The starting design is an 82-residue minibinder that lays its third helix against an ArnR1-like winged helix-turn-helix domain-containing protein from Thermoproteota, with its first helix in support.

Target: MDGMPSRRRSRARIVYEILSTLSREGSMPPTRLSYVARMPYDRFAPLLEQLAEKGLVEMYEENGRRRVRITREGLKALRELSAALQVLQKLGLDEY

Starting design: PSPDERTYARLRAELIGEVGEFSDLVKAGKLSSEYLNEQMDKSVPRAYRLTRKNLKPDNADRLHKYFVEAIQAFKVFLRIIQ

Predicted complex (target, then binder):
């Protein structure tokens, strides 16, 4: 870094990181995923619910424990989001 | 820079500003996704006419393609994030 203040990650970047991590890891507990997202759980939980509502992730139980995994629709969205992030970064419009 | 390149730069700034206006509207949260998609869809043929009218073919094609890519990228964000 050149010593300038870092910019906050956009919501799009945060979602990209969540989906990308799940794509690599397969699944993980929601609490661990919130740590990956570097968000307090109170802010993370509504975002996770939104992703599940859109069908991009699936929350389920395994051996009595809650887990999150990326869906096929989520993998497709991850690819589209990756491409879109590149375009919007070129334009200086990645604040969304 | 040539006159065509100066026009390209001016129109690029105008069209990028238009995408920024859509971004501002999404952040404000006061308009439906349906309405925003409609406005973005209308902007594409307008940009096509604008670039064709004002630029030589190569630069017109390049700028229009860039604008379409920007609009499509933003529609992805609207669908996935919003």
């Amino acid at each position: 870094m050149d010593g300038m203040p870092s910019r906050r990650r956009s919501r799009a970047r945060i979602v990209y990181e969540i989906l990308s991590t799940l794509s690599r890891e397969g699944s993980m507990p929601p609490t661990r995923l919130s740590y990956v997202a570097r968000m307090p759980y109170d802010r993370f939980a509504p975002l996770l619910e939104q992703l599940a509502e859109k069908g991009l992730v699936e929350m389920y139980e395994e051996n009595g424990r809650r887990r999150v995994r990326i869906t096929r629709e989520g993998l497709k969205a991850l690819r589209e989001l990756s491409a879109a992030l590149q375009v919007l970064q070129k334009l200086g419009l990645d604040e969304y | 820079p040539s006159p065509d390149e100066r026009t390209y730069a001016r129109l690029r700034a105008e069209l990028i500003g238009e995408v920024g206006e859509f971004s501002d509207l999404v952040k404000a949260g006061k308009l439906s996704s349906e309405y925003l998609n409609e406005q973005m869809d209308k902007s594409v043929p307008r940009a096509y006419r604008l670039t064709r009218k004002n630029l030589k073919p190569d630069n017109a094609d390049r700028l229009h393609k860039y604008f379409v890519e920007a609009i499509q990228a933003f529609k992805v964000f609207l669908r996935i994030i919003q």

On the binder's third helix, Ala73, Val76, Phe77 and Ile80 cover the target's helical surface from Ala77 to Leu88, while binder Ile81 reaches target Arg11, Ala12 and Val15. The first helix meets target Leu91, Leu93 and Tyr96. All structures and shifts in binding described here are computed, and none has been checked by experiment. Every change is to the binder, and each mutant is compared with the working design, the best so far.

Problem: R79H replaces an arginine that forms a salt bridge with target Glu80 and a backbone hydrogen bond with target Lys54. Does this mutant lose or gain affinity?

Solution: It loses predicted affinity. His79 only grazes target Lys54, and binder Ile81 slips off target Ala12. Losing both of the arginine's interactions, with little in return, may explain the decline.

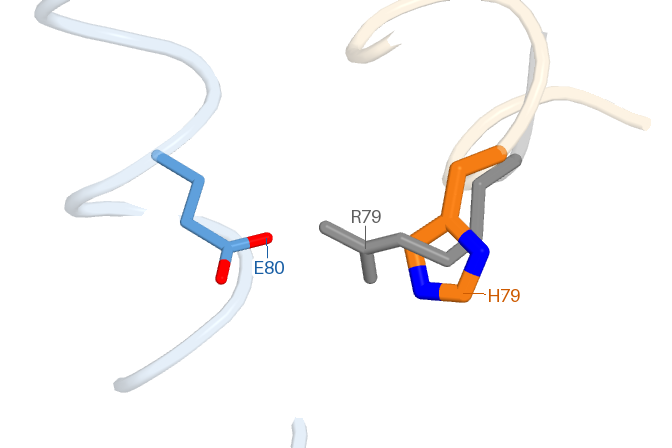
R79H beside target Glu80, with the old side chain gray, the new one orange and the target blue. Here and below, any dashes link polar atoms that lie close in one sampled model; the discussion ignores those that don't recur across predictions.

Problem: I80Q+I81H puts polar side chains where Ile80 meets target Ala77 and Ile81 meets target Arg11, Ala12 and Val15. Would the binder lose grip?

Solution: Yes, its modelled grip loosens greatly. No reliable bound arrangement emerges, so lost hydrophobic packing is only a plausible cause.

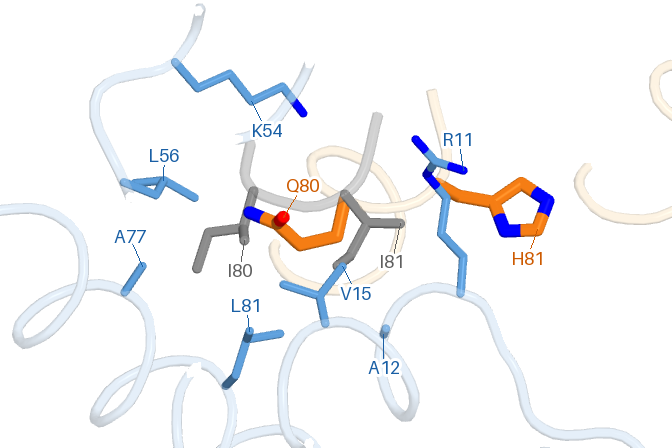
I80Q+I81H with target Arg11, Ala12, Val15, Ala77 and Leu81.

Problem: R12T+Y66Q+V76E alters Arg12, which brushes target Lys90 and Leu91; Tyr66, which rests on target Leu91; and Val76, which lies against target Glu80 and Ala84. Would we regret ordering it?

Solution: Probably; predicted binding is far worse, and the binder's placement is uncertain. A glutamate near target Glu80 could be repelled, but that change is not tested alone.

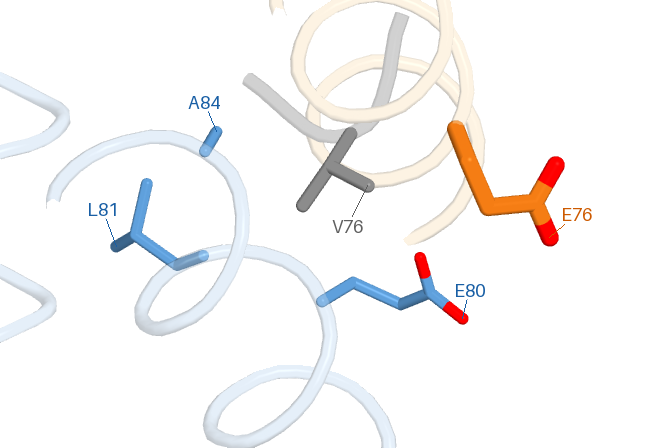
V76E with target Glu80, Leu81 and Ala84.

Problem: E69W+V76F+I80W enlarges three side chains. Glu69 skims target Val87, Val76 contacts target Glu80 and Ala84, and Ile80 contacts target Ala77. Should we expect improvement?

Solution: No, expect a steep decline. The complex cannot be modelled with confidence; three aromatic side chains may overcrowd this face of the helix.

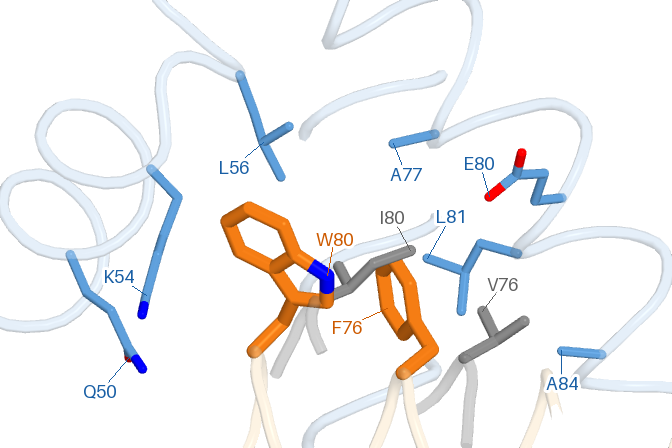
V76F+I80W with target Lys54, Leu56, Ala77, Glu80 and Ala84.

Problem: F77M replaces a ring that touches target Ala12, Leu81, Ala84, Leu85, Leu88 and Tyr96. Any binding penalty?

Solution: None; it is a predicted bonus, and F77M enters the working design. Met77 packs against just Ala12 and Leu81 of the target, while binder Ile81 gains a backbone hydrogen bond to target Arg11. Flexible methionine may let the helix end settle better than the rigid ring does.

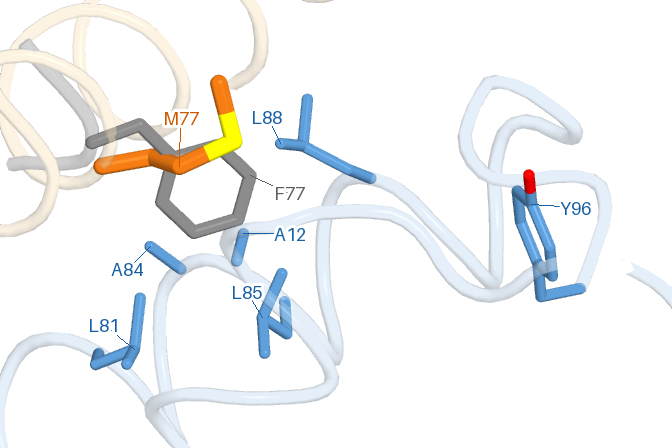
F77M among target Ala12, Leu81, Ala84, Leu85, Leu88 and Tyr96.

Problem: A73L+F74Y+I80L alters Ala73, nestled against target Ala84, Val87 and Leu88; Phe74, on target Leu88; and Ile80, now on target Ala77, Glu80 and Leu81. Does affinity rise or fall?

Solution: Computed affinity falls sharply, leaving no trustworthy structure to inspect. Leucine may be too large for position 73, though any of the three changes could contribute.

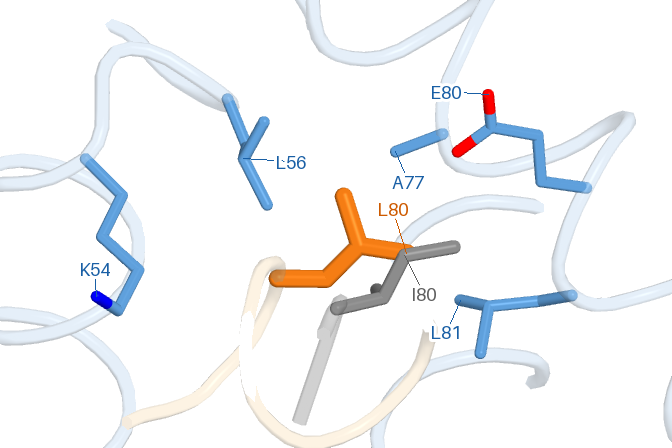
I80L with target Ala77, Glu80 and Leu81.

Problem: A70R+I80V replaces Ala70, at the fringe of target Val87, Leu88 and Leu91, and shortens Ile80 against target Ala77, Glu80 and Leu81. Would this mutant lose its hold?

Solution: Yes, its predicted hold is far weaker, and its position is unresolved. A long, charged arginine probably suits that hydrophobic patch poorly, and valine may fill less space at position 80.

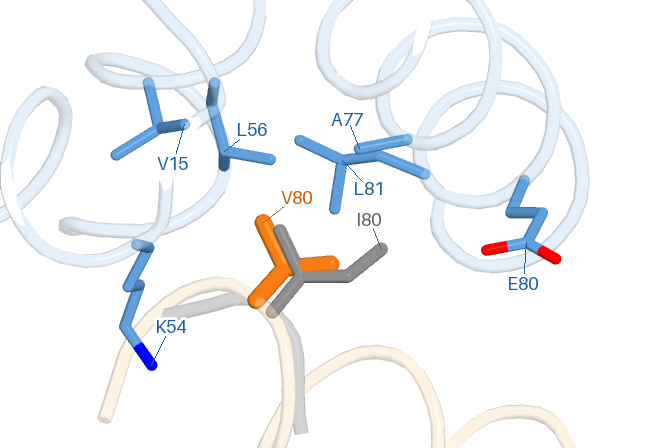
I80V with target Val15, Ala77, Glu80 and Leu81.

Problem: A73V+I81S enlarges Ala73 against target Ala84, Val87 and Leu88, and shrinks Ile81, which covers target Ala12 and Val15 and makes a backbone hydrogen bond to target Arg11. Is this an order we would regret?

Solution: Probably; modelled binding gets worse. Both new residues keep those partners, but binder Met77 loses target Leu81. Serine offers less hydrophobic surface and valine may nudge the helix, so either could be responsible.

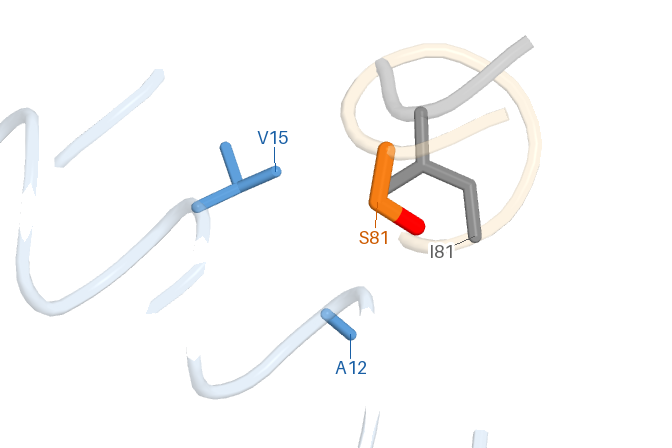
I81S beside target Ala12 and Val15.

Problem: R79W replaces the arginine that pairs with target Glu80 and makes a backbone hydrogen bond to target Lys54. Should the binder improve?

Solution: No, expect no meaningful difference, so Arg79 stays. Trp79 keeps the backbone bond and lies against target Lys54 and Leu56. Binder Ile80 trades target Ala77 for Val15, and binder Met77 loses target Leu81. The tryptophan's packing, which histidine lacks, may offset the missing salt bridge.

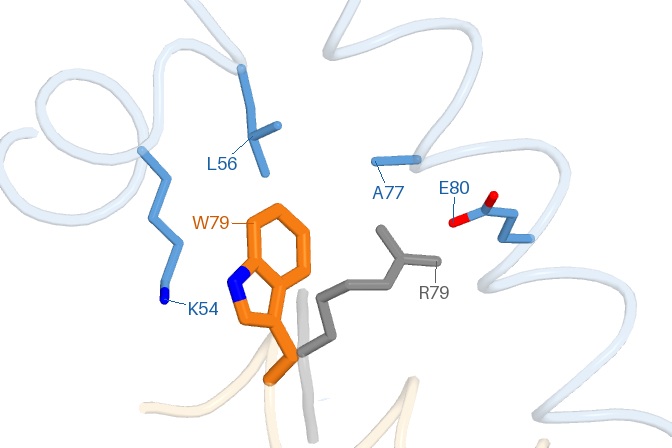
R79W with target Lys54, Leu56, Ala77 and Glu80.

Problem: I16V+S23L+I80N alters Ile16, now resting on target Leu93; Ser23, which hardly reaches that leucine; and Ile80, on target Ala77, Glu80 and Leu81. Any cost to binding?

Solution: Yes, a large predicted penalty. Val16 and Leu23 touch the target much as their predecessors do, but Asn80 retains only target Ala77. That makes the short, polar asparagine the likeliest cause.

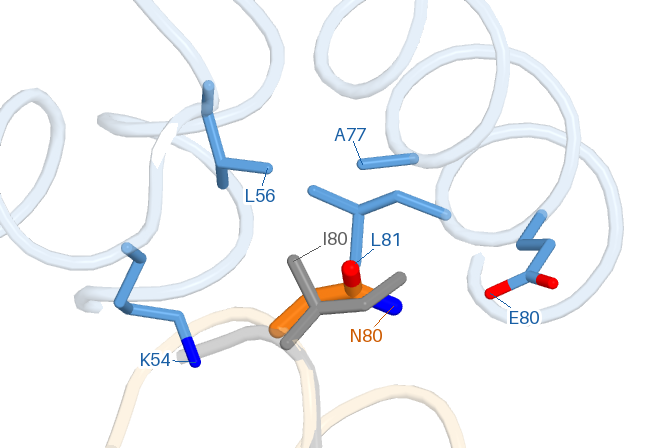
I80N with target Ala77, Glu80 and Leu81.

Problem: R79K+I80R+Q82W alters Arg79, bonded to target Lys54 and Glu80; Ile80, on target Ala77, Glu80 and Leu81; and Gln82, lightly touching target Gln50 and Lys54. Is affinity gained or lost?

Solution: Neither, by prediction, and the working design stands. Lys79 keeps only the backbone bond. Arg80 forms salt bridges with target Glu73 and Glu80 and still meets Ala77, but approaches the target's positive Lys76. Trp82 leans on target Arg11, and binder Ile81 gains target Leu81. These gains and losses may cancel.

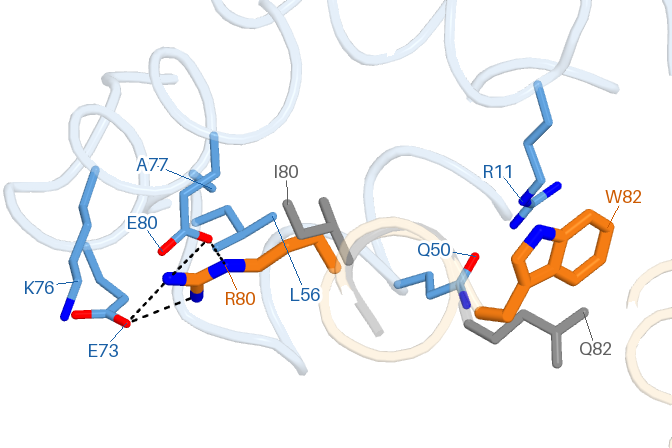
I80R+Q82W with target Arg11, Glu73, Lys76, Ala77 and Glu80.

Problem: K27E+Y66M replaces two residues whose contacts are now faint, Lys27 with target Ser10 and Tyr96, and Tyr66 with target Leu91. Would the grip loosen?

Solution: No, the computed grip tightens, and both changes are kept. Met66 settles onto target Leu91, while Glu27 only brushes target Ser10 and binder Met77 loses target Leu81. Closer packing at position 66 could help, as could a negative charge near the target's arginine-rich N-terminal stretch.

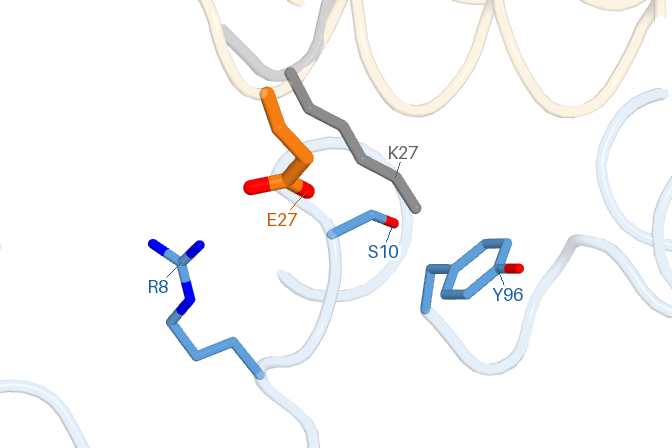
K27E with target Arg8, Ser10 and Tyr96.

Problem: I16V trims a side chain that now only skims target Leu91 and Leu93. Would we be sorry to have ordered it?

Solution: Not really; predicted binding is about the same, and the working design keeps Ile16. Val16 contacts target Leu91, and binder Met77 gains target Leu81, Ala84 and Leu85. The contacts do not explain why no benefit follows.

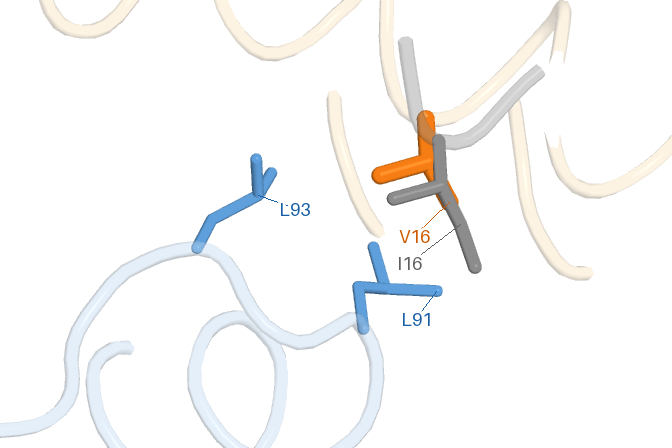
I16V beside target Leu91 and Leu93.

Problem: I81K replaces an isoleucine that sits against target Arg11, Ala12 and Val15, with backbone hydrogen bonds to target Arg11 and Gln50. If we introduce it, should binding improve?

Solution: No, expect a large decline. Lys81 scarcely reaches target Arg11, and binder Ile80 leaves target Ala77 and Leu81 for Val15. A positive charge probably fits badly in a hydrophobic site bordered by arginine.

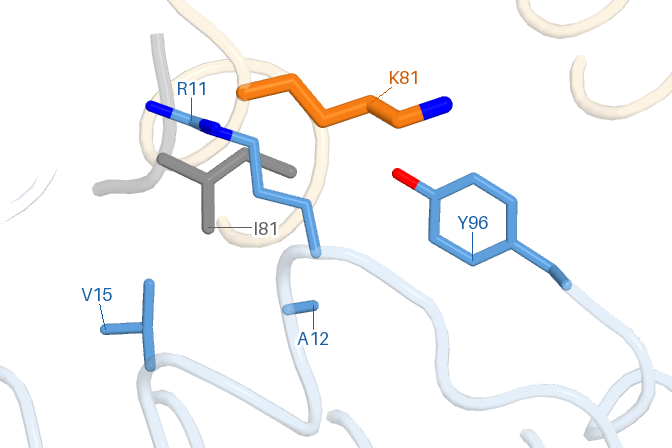
I81K with target Arg11, Ala12, Val15 and Tyr96.

Problem: I16V+S23I+F74V alters Ile16, loosely touching target Leu91 and Leu93; Ser23, just reaching target Leu93; and Phe74, lying on target Leu88. Is there a binding penalty?

Solution: None; it is a large predicted bonus, and all three changes are kept. Val16 meets target Leu93, Ile23 spans target Leu88 and Leu93, and Val74 retains target Leu88. Binder Glu27 gains packing with target Arg11 and a hydrogen bond to target Ala12's backbone, while binder Glu69 engages target Val87. Since I16V alone is neutral, the gain probably involves added hydrophobic surface at position 23, reduced bulk at 74, or both.

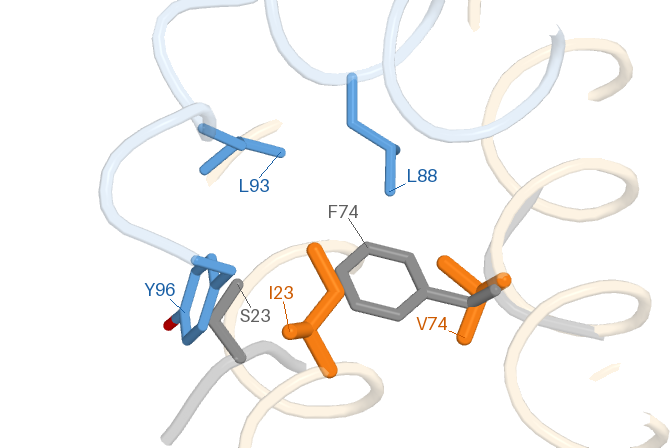
S23I+F74V with target Leu88, Leu93 and Tyr96.

Problem: Y8F+R12Y replaces Tyr8, which has no lasting target contact, and Arg12, which grazes target Lys90 and Leu91. Does the mutant gain or lose affinity?

Solution: It loses predicted affinity. Tyr12 rests on target Leu91, but binder Ile81 loses its backbone hydrogen bond to target Gln50. Perhaps the new contact tilts the binder at the expense of the interface's far end.

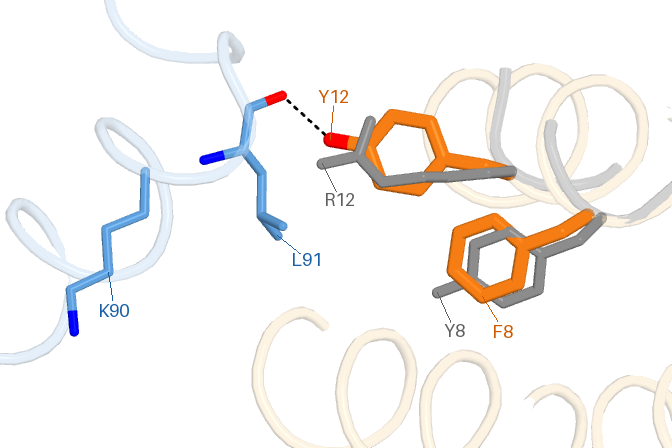
Y8F+R12Y with target Lys90 and Leu91.

The best design overall carries I16V+S23I+K27E+Y66M+F74V+M77's parent change, F77M. It is predicted to bind far better than the start, with a confidently modelled interface.

Final design: PSPDERTYARLRAELVGEVGEFIDLVEAGKLSSEYLNEQMDKSVPRAYRLTRKNLKPDNADRLHKMFVEAIQAVKVMLRIIQ

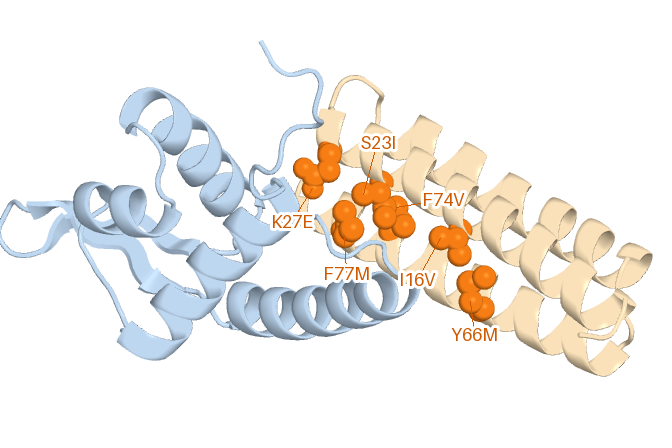
The final complex, with the target pale blue, the binder pale orange and side chains that differ from the start as orange spheres.

The predictions favor moderately sized hydrophobic side chains along the binder's third helix: Ala73 and Val76 around target Ala84, Met77 rather than phenylalanine by target Ala12, Ile80 on target Ala77 and Leu81, and Ile81 on target Arg11, Ala12 and Val15. Binder position 79 does best with its backbone bond to target Lys54 intact, supported by arginine's salt bridge or tryptophan's packing.

They also favor covering target Leu88, Leu91 and Leu93 with binder Val16, Val19, Ile23, Met66 and Val74, and placing binder Glu27 by the backbone of target Arg11 and Ala12, although those gains come from combined changes.

They argue against histidine at binder position 79 and lysine at 81. Combined mutants also caution against other polar residues at 81, charge at 70 or 76, and extra bulk at 73 or 76. Isoleucine is the safest choice at 80, where the only replacement in a mutant that holds level is an arginine able to reach the target's glutamates.